The target is a DCC family thiol-disulfide oxidoreductase from Mammaliicoccus, possibly one domain of it.

Target sequence: MKNKLILYDGDCIICNRFIDFVIKNDKRNDYYIIDNSKETISFLHKYNIEVKDVDSIIVIDDNRVLYYSDAVIEIVCDVKYKKFIYFKHVPIFLRNFLYKLFAKNRKKFQRNECALPSKEKLNKILSVKKDSDKLDKILS

Starting antibody Fv, with heavy (HC) and light (LC) chains each numbered sequentially: VH: QVQLVQSGAEVKKPGSSVKVSCKASGYITKNLPFSWVRQAPGQGLEWIGGISASRDTTNYNAKFQGRVTITVDKSTTTAYMELSSLRSEDTAVYFCARDVLIGNATYMSVWGQGTTVTVSS VL: DIQMTQSPSSLSASVGDRVTITCKASQSINDNLAWYQQKPGKAPKFLIYAANSLKSGVPDRFSGSGSGTDFTLTISSLQPEDFATYFCQQAYSLPLTFGQGTKLEIK

Every structure here, and every gain, loss or tie, was computed rather than measured.

The first trial was HC G103->R in CDR-H3, where the glycine shared a backbone hydrogen bond with target V65. With this substitution, the prediction said, the binder might well bind far less avidly. No reliable pose emerged, perhaps because a long, positive side chain did not suit this spot. The starting design remained the parent sequence.

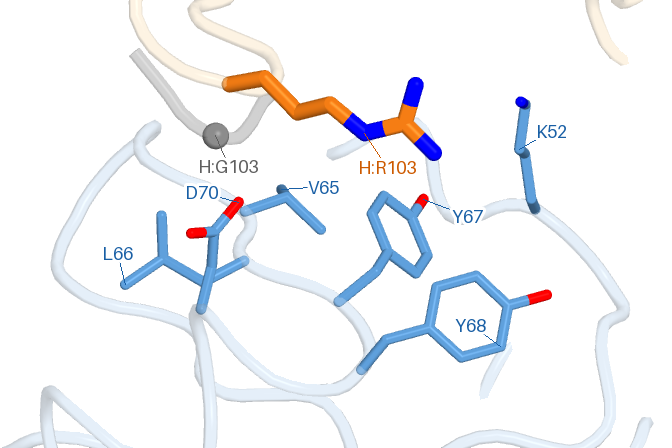
HC G103->R near target V65, L66, Y67 and D70, with the old residue gray, the new one orange and the target blue. In every panel, a dashed line is a polar contact in that particular model; the discussion ignores those that don't recur across predictions.

Next came LC A50->D/S53->V in CDR-L2. The alanine had only grazed target K52, while the serine rested against it. This variant was predicted to gain affinity and became the parent sequence. LC D50 formed a salt bridge with that lysine, and LC V53 kept the packing. Charge pairing was a plausible reason, though neither substitution was tested alone.

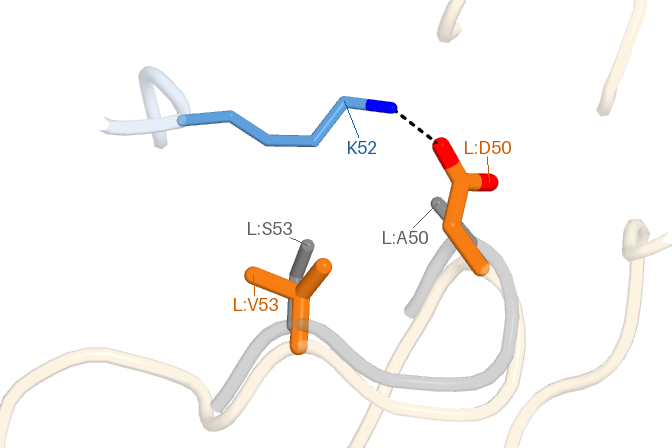
LC A50->D/S53->V beside target K52.

HC N31->Y replaced a CDR-H1 asparagine that lay against target D62 and hydrogen-bonded to it through the backbone. Here was the deal with this variant: it was predicted to bind worse, and was dropped. Tyrosine kept both interactions, so the contacts did not explain the loss.

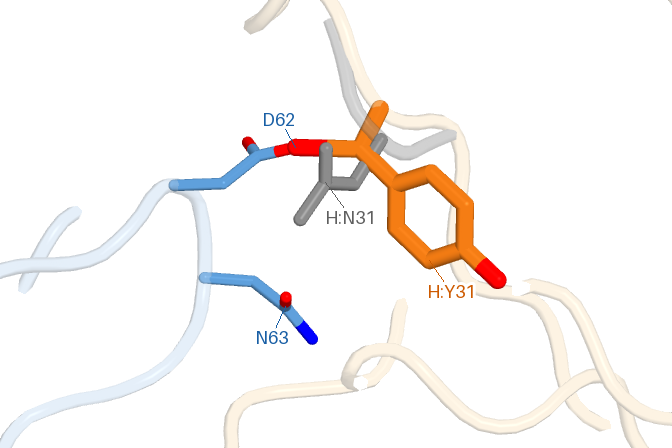
HC N31->Y with target D62 and N63.

HC L101->K changed a CDR-H3 leucine that leaned on target R64 and made backbone-to-backbone hydrogen bonds with target N63 and V65. What it did to modelled binding was strengthen it, so it joined the parent sequence. Lysine made the same contacts, leaving the gain unexplained, especially next to a positive arginine.

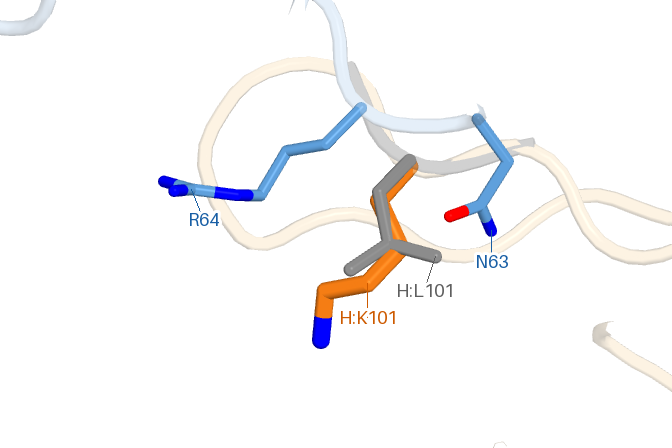
HC L101->K with target N63 and R64.

In CDR-H1, HC T29->N swapped out a threonine that nestled against target Y47 and D62 and hydrogen-bonded to the latter. The predicted outcome was a large loss of binding, and threonine stayed. The complex could not be modelled with confidence. Asparagine can also form hydrogen bonds, so threonine's compact, branched shape may have mattered.

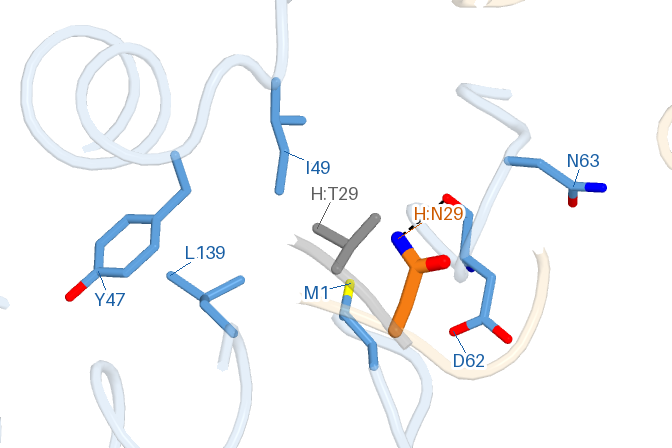
HC T29->N among target Y47, I49, D62 and L139.

HC P33->Y removed the CDR-H1 proline that sat against target N63. With tyrosine there, the binder was expected to bind far less avidly, so proline was kept. The new ring only brushed target D62, and HC K30 lost its backbone hydrogen bond to that residue. Proline's rigidity had probably helped shape the loop.

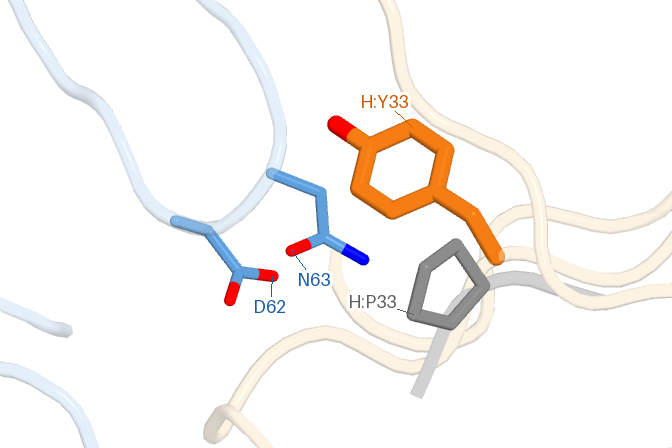
HC P33->Y beside target D62 and N63.

HC I28->T altered a CDR-H1 residue in only glancing contact with target Y47, L139 and S140. The variant was predicted to lose a great deal of affinity and was discarded. It gave no trustworthy pose. Such faint contacts hardly explained that, though the isoleucine may have supported the loop itself.

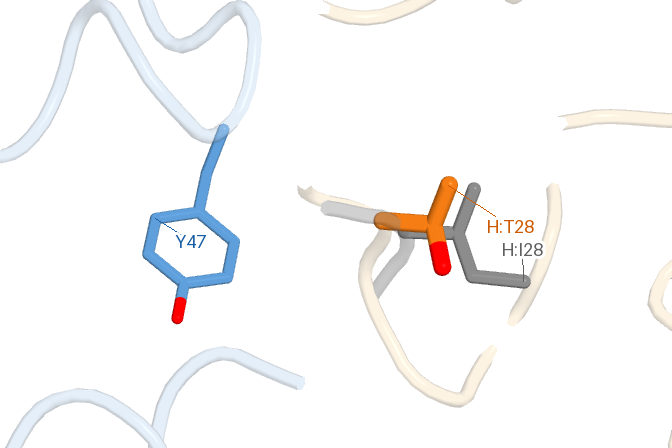
HC I28->T near target Y47.

HC D99->K/G103->S changed two CDR-H3 residues whose backbones hydrogen-bonded to target N63 and V65, respectively. The story with this pair was much worse computed binding, and the parent sequence stood. No dependable pose was found. The charge reversal might have unsettled the loop, but its effect could not be separated from the serine's.

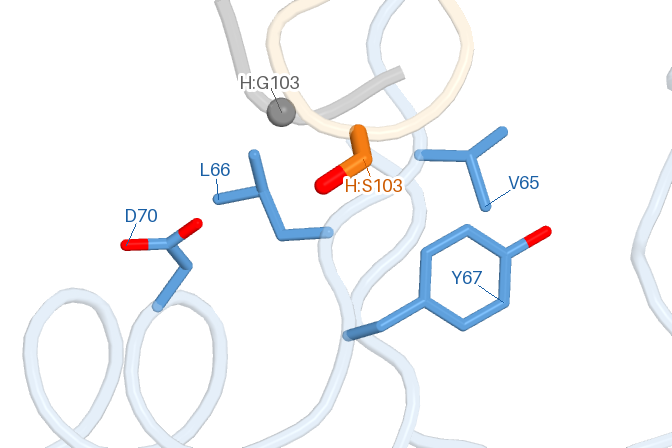
The HC G103->S substitution with target V65, L66, Y67 and D70.

Back in CDR-H1, HC I28->T/T29->F replaced both the lightly touching isoleucine and the threonine seated on target Y47 and D62. What this did to predicted binding was weaken it severely, so neither was kept. The model found no convincing placement. Phenylalanine may have been too bulky, but HC I28->T had already caused a large loss alone.

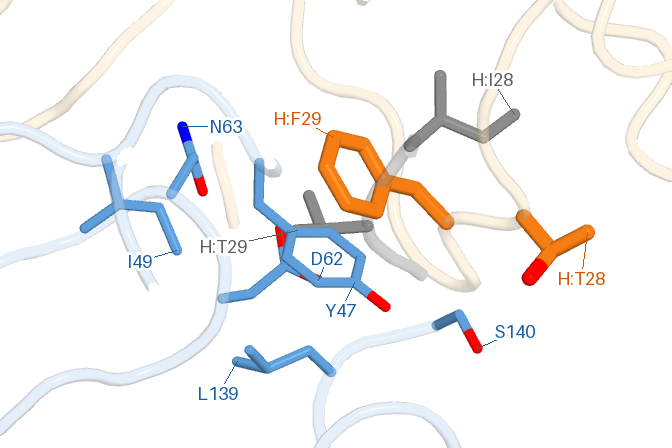
HC I28->T/T29->F laid onto the earlier design's pose, near target Y47, D62, L139 and S140.

HC K101->W revisited the CDR-H3 position that touched target R64 and paired with the backbone of target N63 and V65. The computed outcome was a steep loss of binding, so lysine remained. Tryptophan preserved those contacts and added packing against target N63, but framework residue HC V2 lost contact with target Y47. Accommodating the big ring may have shifted the antibody.

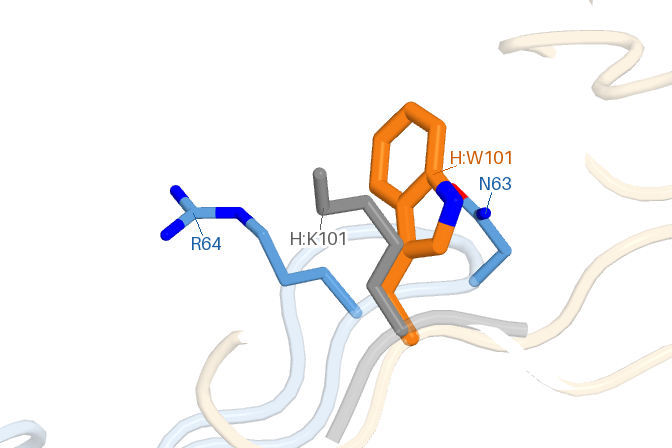
HC K101->W with target N63 and R64.

HC D99->L replaced the CDR-H3 aspartate whose backbone bonded to target N63. With leucine, the binder looked likely to bind less avidly in the model, and the substitution was dropped. The hydrogen bond survived, so the contacts offered no explanation. Possibly the aspartate side chain helped organize the loop.

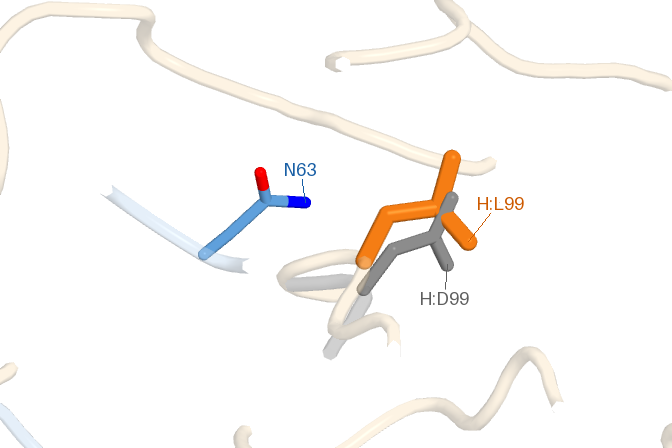
HC D99->L beside target N63.

HC Y27->E exchanged a CDR-H1 tyrosine that lay across target K46 and Y47. The variant was expected to lose affinity heavily and was set aside. Its placement on the target was uncertain. Any attraction between glutamate and the target's lysine apparently could not replace the aromatic packing.

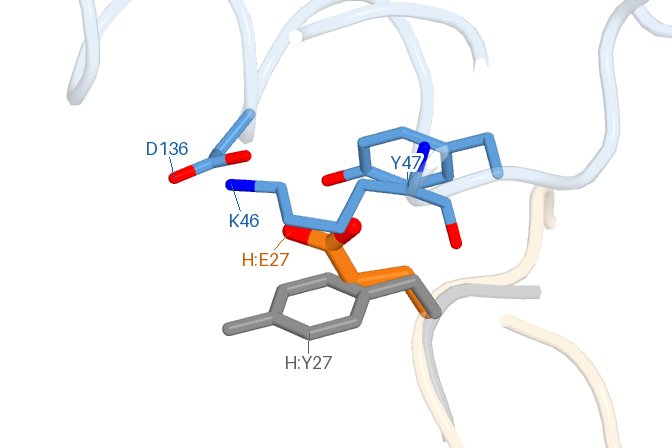
HC Y27->E superimposed on the earlier design's pose, with target K46, Y47 and D136.

HC V100->F enlarged a CDR-H3 residue that scarcely reached target N48 and N63. The deal with this variant was better predicted binding, and it became the parent sequence. Phenylalanine packed against target E50 and V65. Its longer reach and broad nonpolar face probably outweighed the loss of a hydrogen bond between HC S109 and target N48.

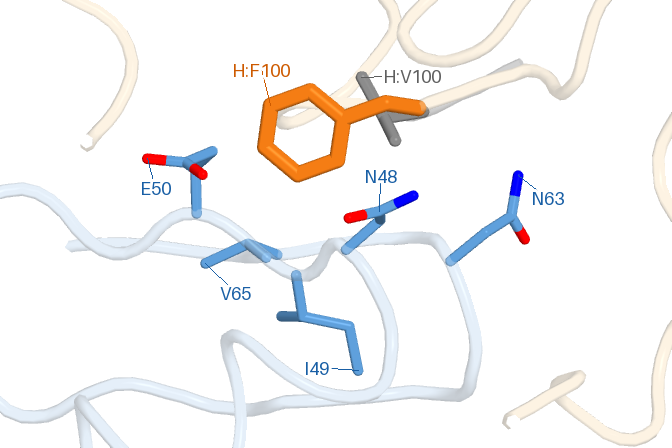
HC V100->F among target N48, E50, N63 and V65.

HC K30->T shortened a CDR-H1 lysine that touched target S140 and used its backbone to hydrogen-bond with target D62 and the backbone of target L139. What the substitution did to computed binding was weaken it, so lysine stayed. Threonine contacted target M1 and S140 but lost both hydrogen bonds, perhaps because its branched side chain favored a different backbone geometry.

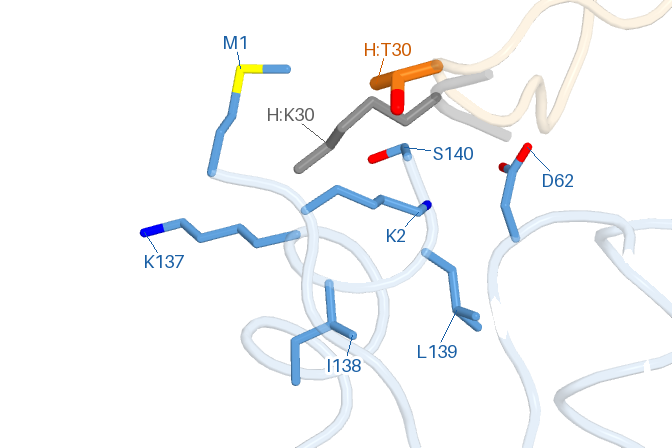
HC K30->T with target M1, D62, L139 and S140.

HC R55->M/LC Y49->R involved both chains. The CDR-H2 arginine had formed a salt bridge with target D61 while sitting near the like-charged target R64, and the framework tyrosine had rested on target E50 and K52. The predicted outcome was a major loss of binding, and both substitutions were rejected. No credible pose resulted. Losing the salt bridge, the aromatic packing or both could have been responsible.

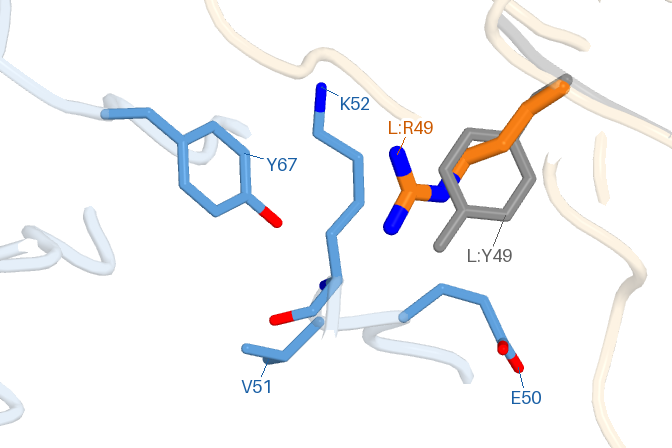
LC Y49->R laid onto the earlier design's pose, near target E50, V51, K52 and Y67.

HC G103->D returned to the CDR-H3 glycine paired with the backbone of target V65. With aspartate, the binder was predicted to bind about as before, and the parent sequence was unchanged. Aspartate kept the backbone bond, touched target L66 and formed a salt bridge with target K88, but repulsion from nearby target D70 may have cancelled the benefit. That lysine might also explain why arginine had fared badly here.

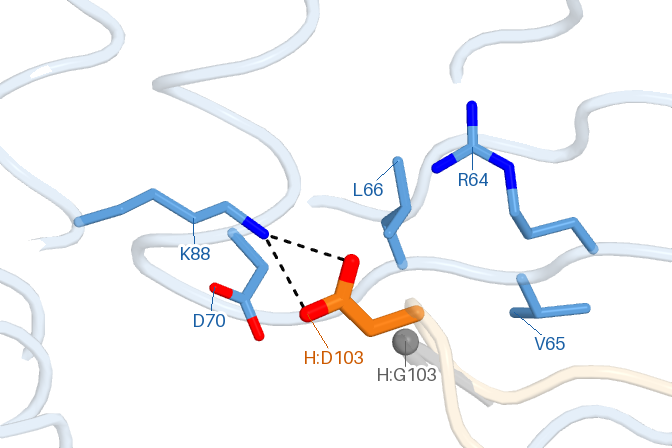
HC G103->D with target V65, L66, D70 and K88.

The best design overall carried HC V100->F/L101->K and LC A50->D/S53->V. It was predicted to bind far better than the starting antibody, with a confidently modelled interface.

Final sequence: VH: QVQLVQSGAEVKKPGSSVKVSCKASGYITKNLPFSWVRQAPGQGLEWIGGISASRDTTNYNAKFQGRVTITVDKSTTTAYMELSSLRSEDTAVYFCARDFKIGNATYMSVWGQGTTVTVSS VL: DIQMTQSPSSLSASVGDRVTITCKASQSINDNLAWYQQKPGKAPKFLIYDANVLKSGVPDRFSGSGSGTDFTLTISSLQPEDFATYFCQQAYSLPLTFGQGTKLEIK

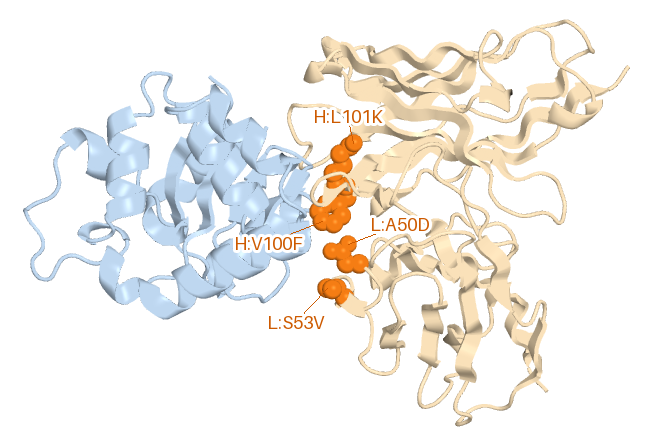
The whole final complex, with the target pale blue, the binder pale orange and the side chains that differ from the start as orange spheres.

For this target, the predictions favored a CDR-H3 that paired its backbone with target N63 and V65. They preferred an aromatic ring at HC 100, reaching target E50 and V65, along with aspartate at HC 99 and lysine at HC 101. Either glycine or aspartate suited HC 103. Around target K52, they favored acidic LC D50 together with nonpolar LC V53.

They also favored leaving CDR-H1 alone against target K46, Y47, D62, N63 and L139. That meant aromatic HC Y27, hydrophobic HC I28, compact and polar HC T29, rigid HC P33, and HC K30 and N31 with their backbone hydrogen bonds. Every substitution tried in that loop lowered predicted binding. Other things to avoid were tryptophan at HC 101, arginine at HC 103, leucine at HC 99, and giving up the HC R55 salt bridge and LC Y49 ring together.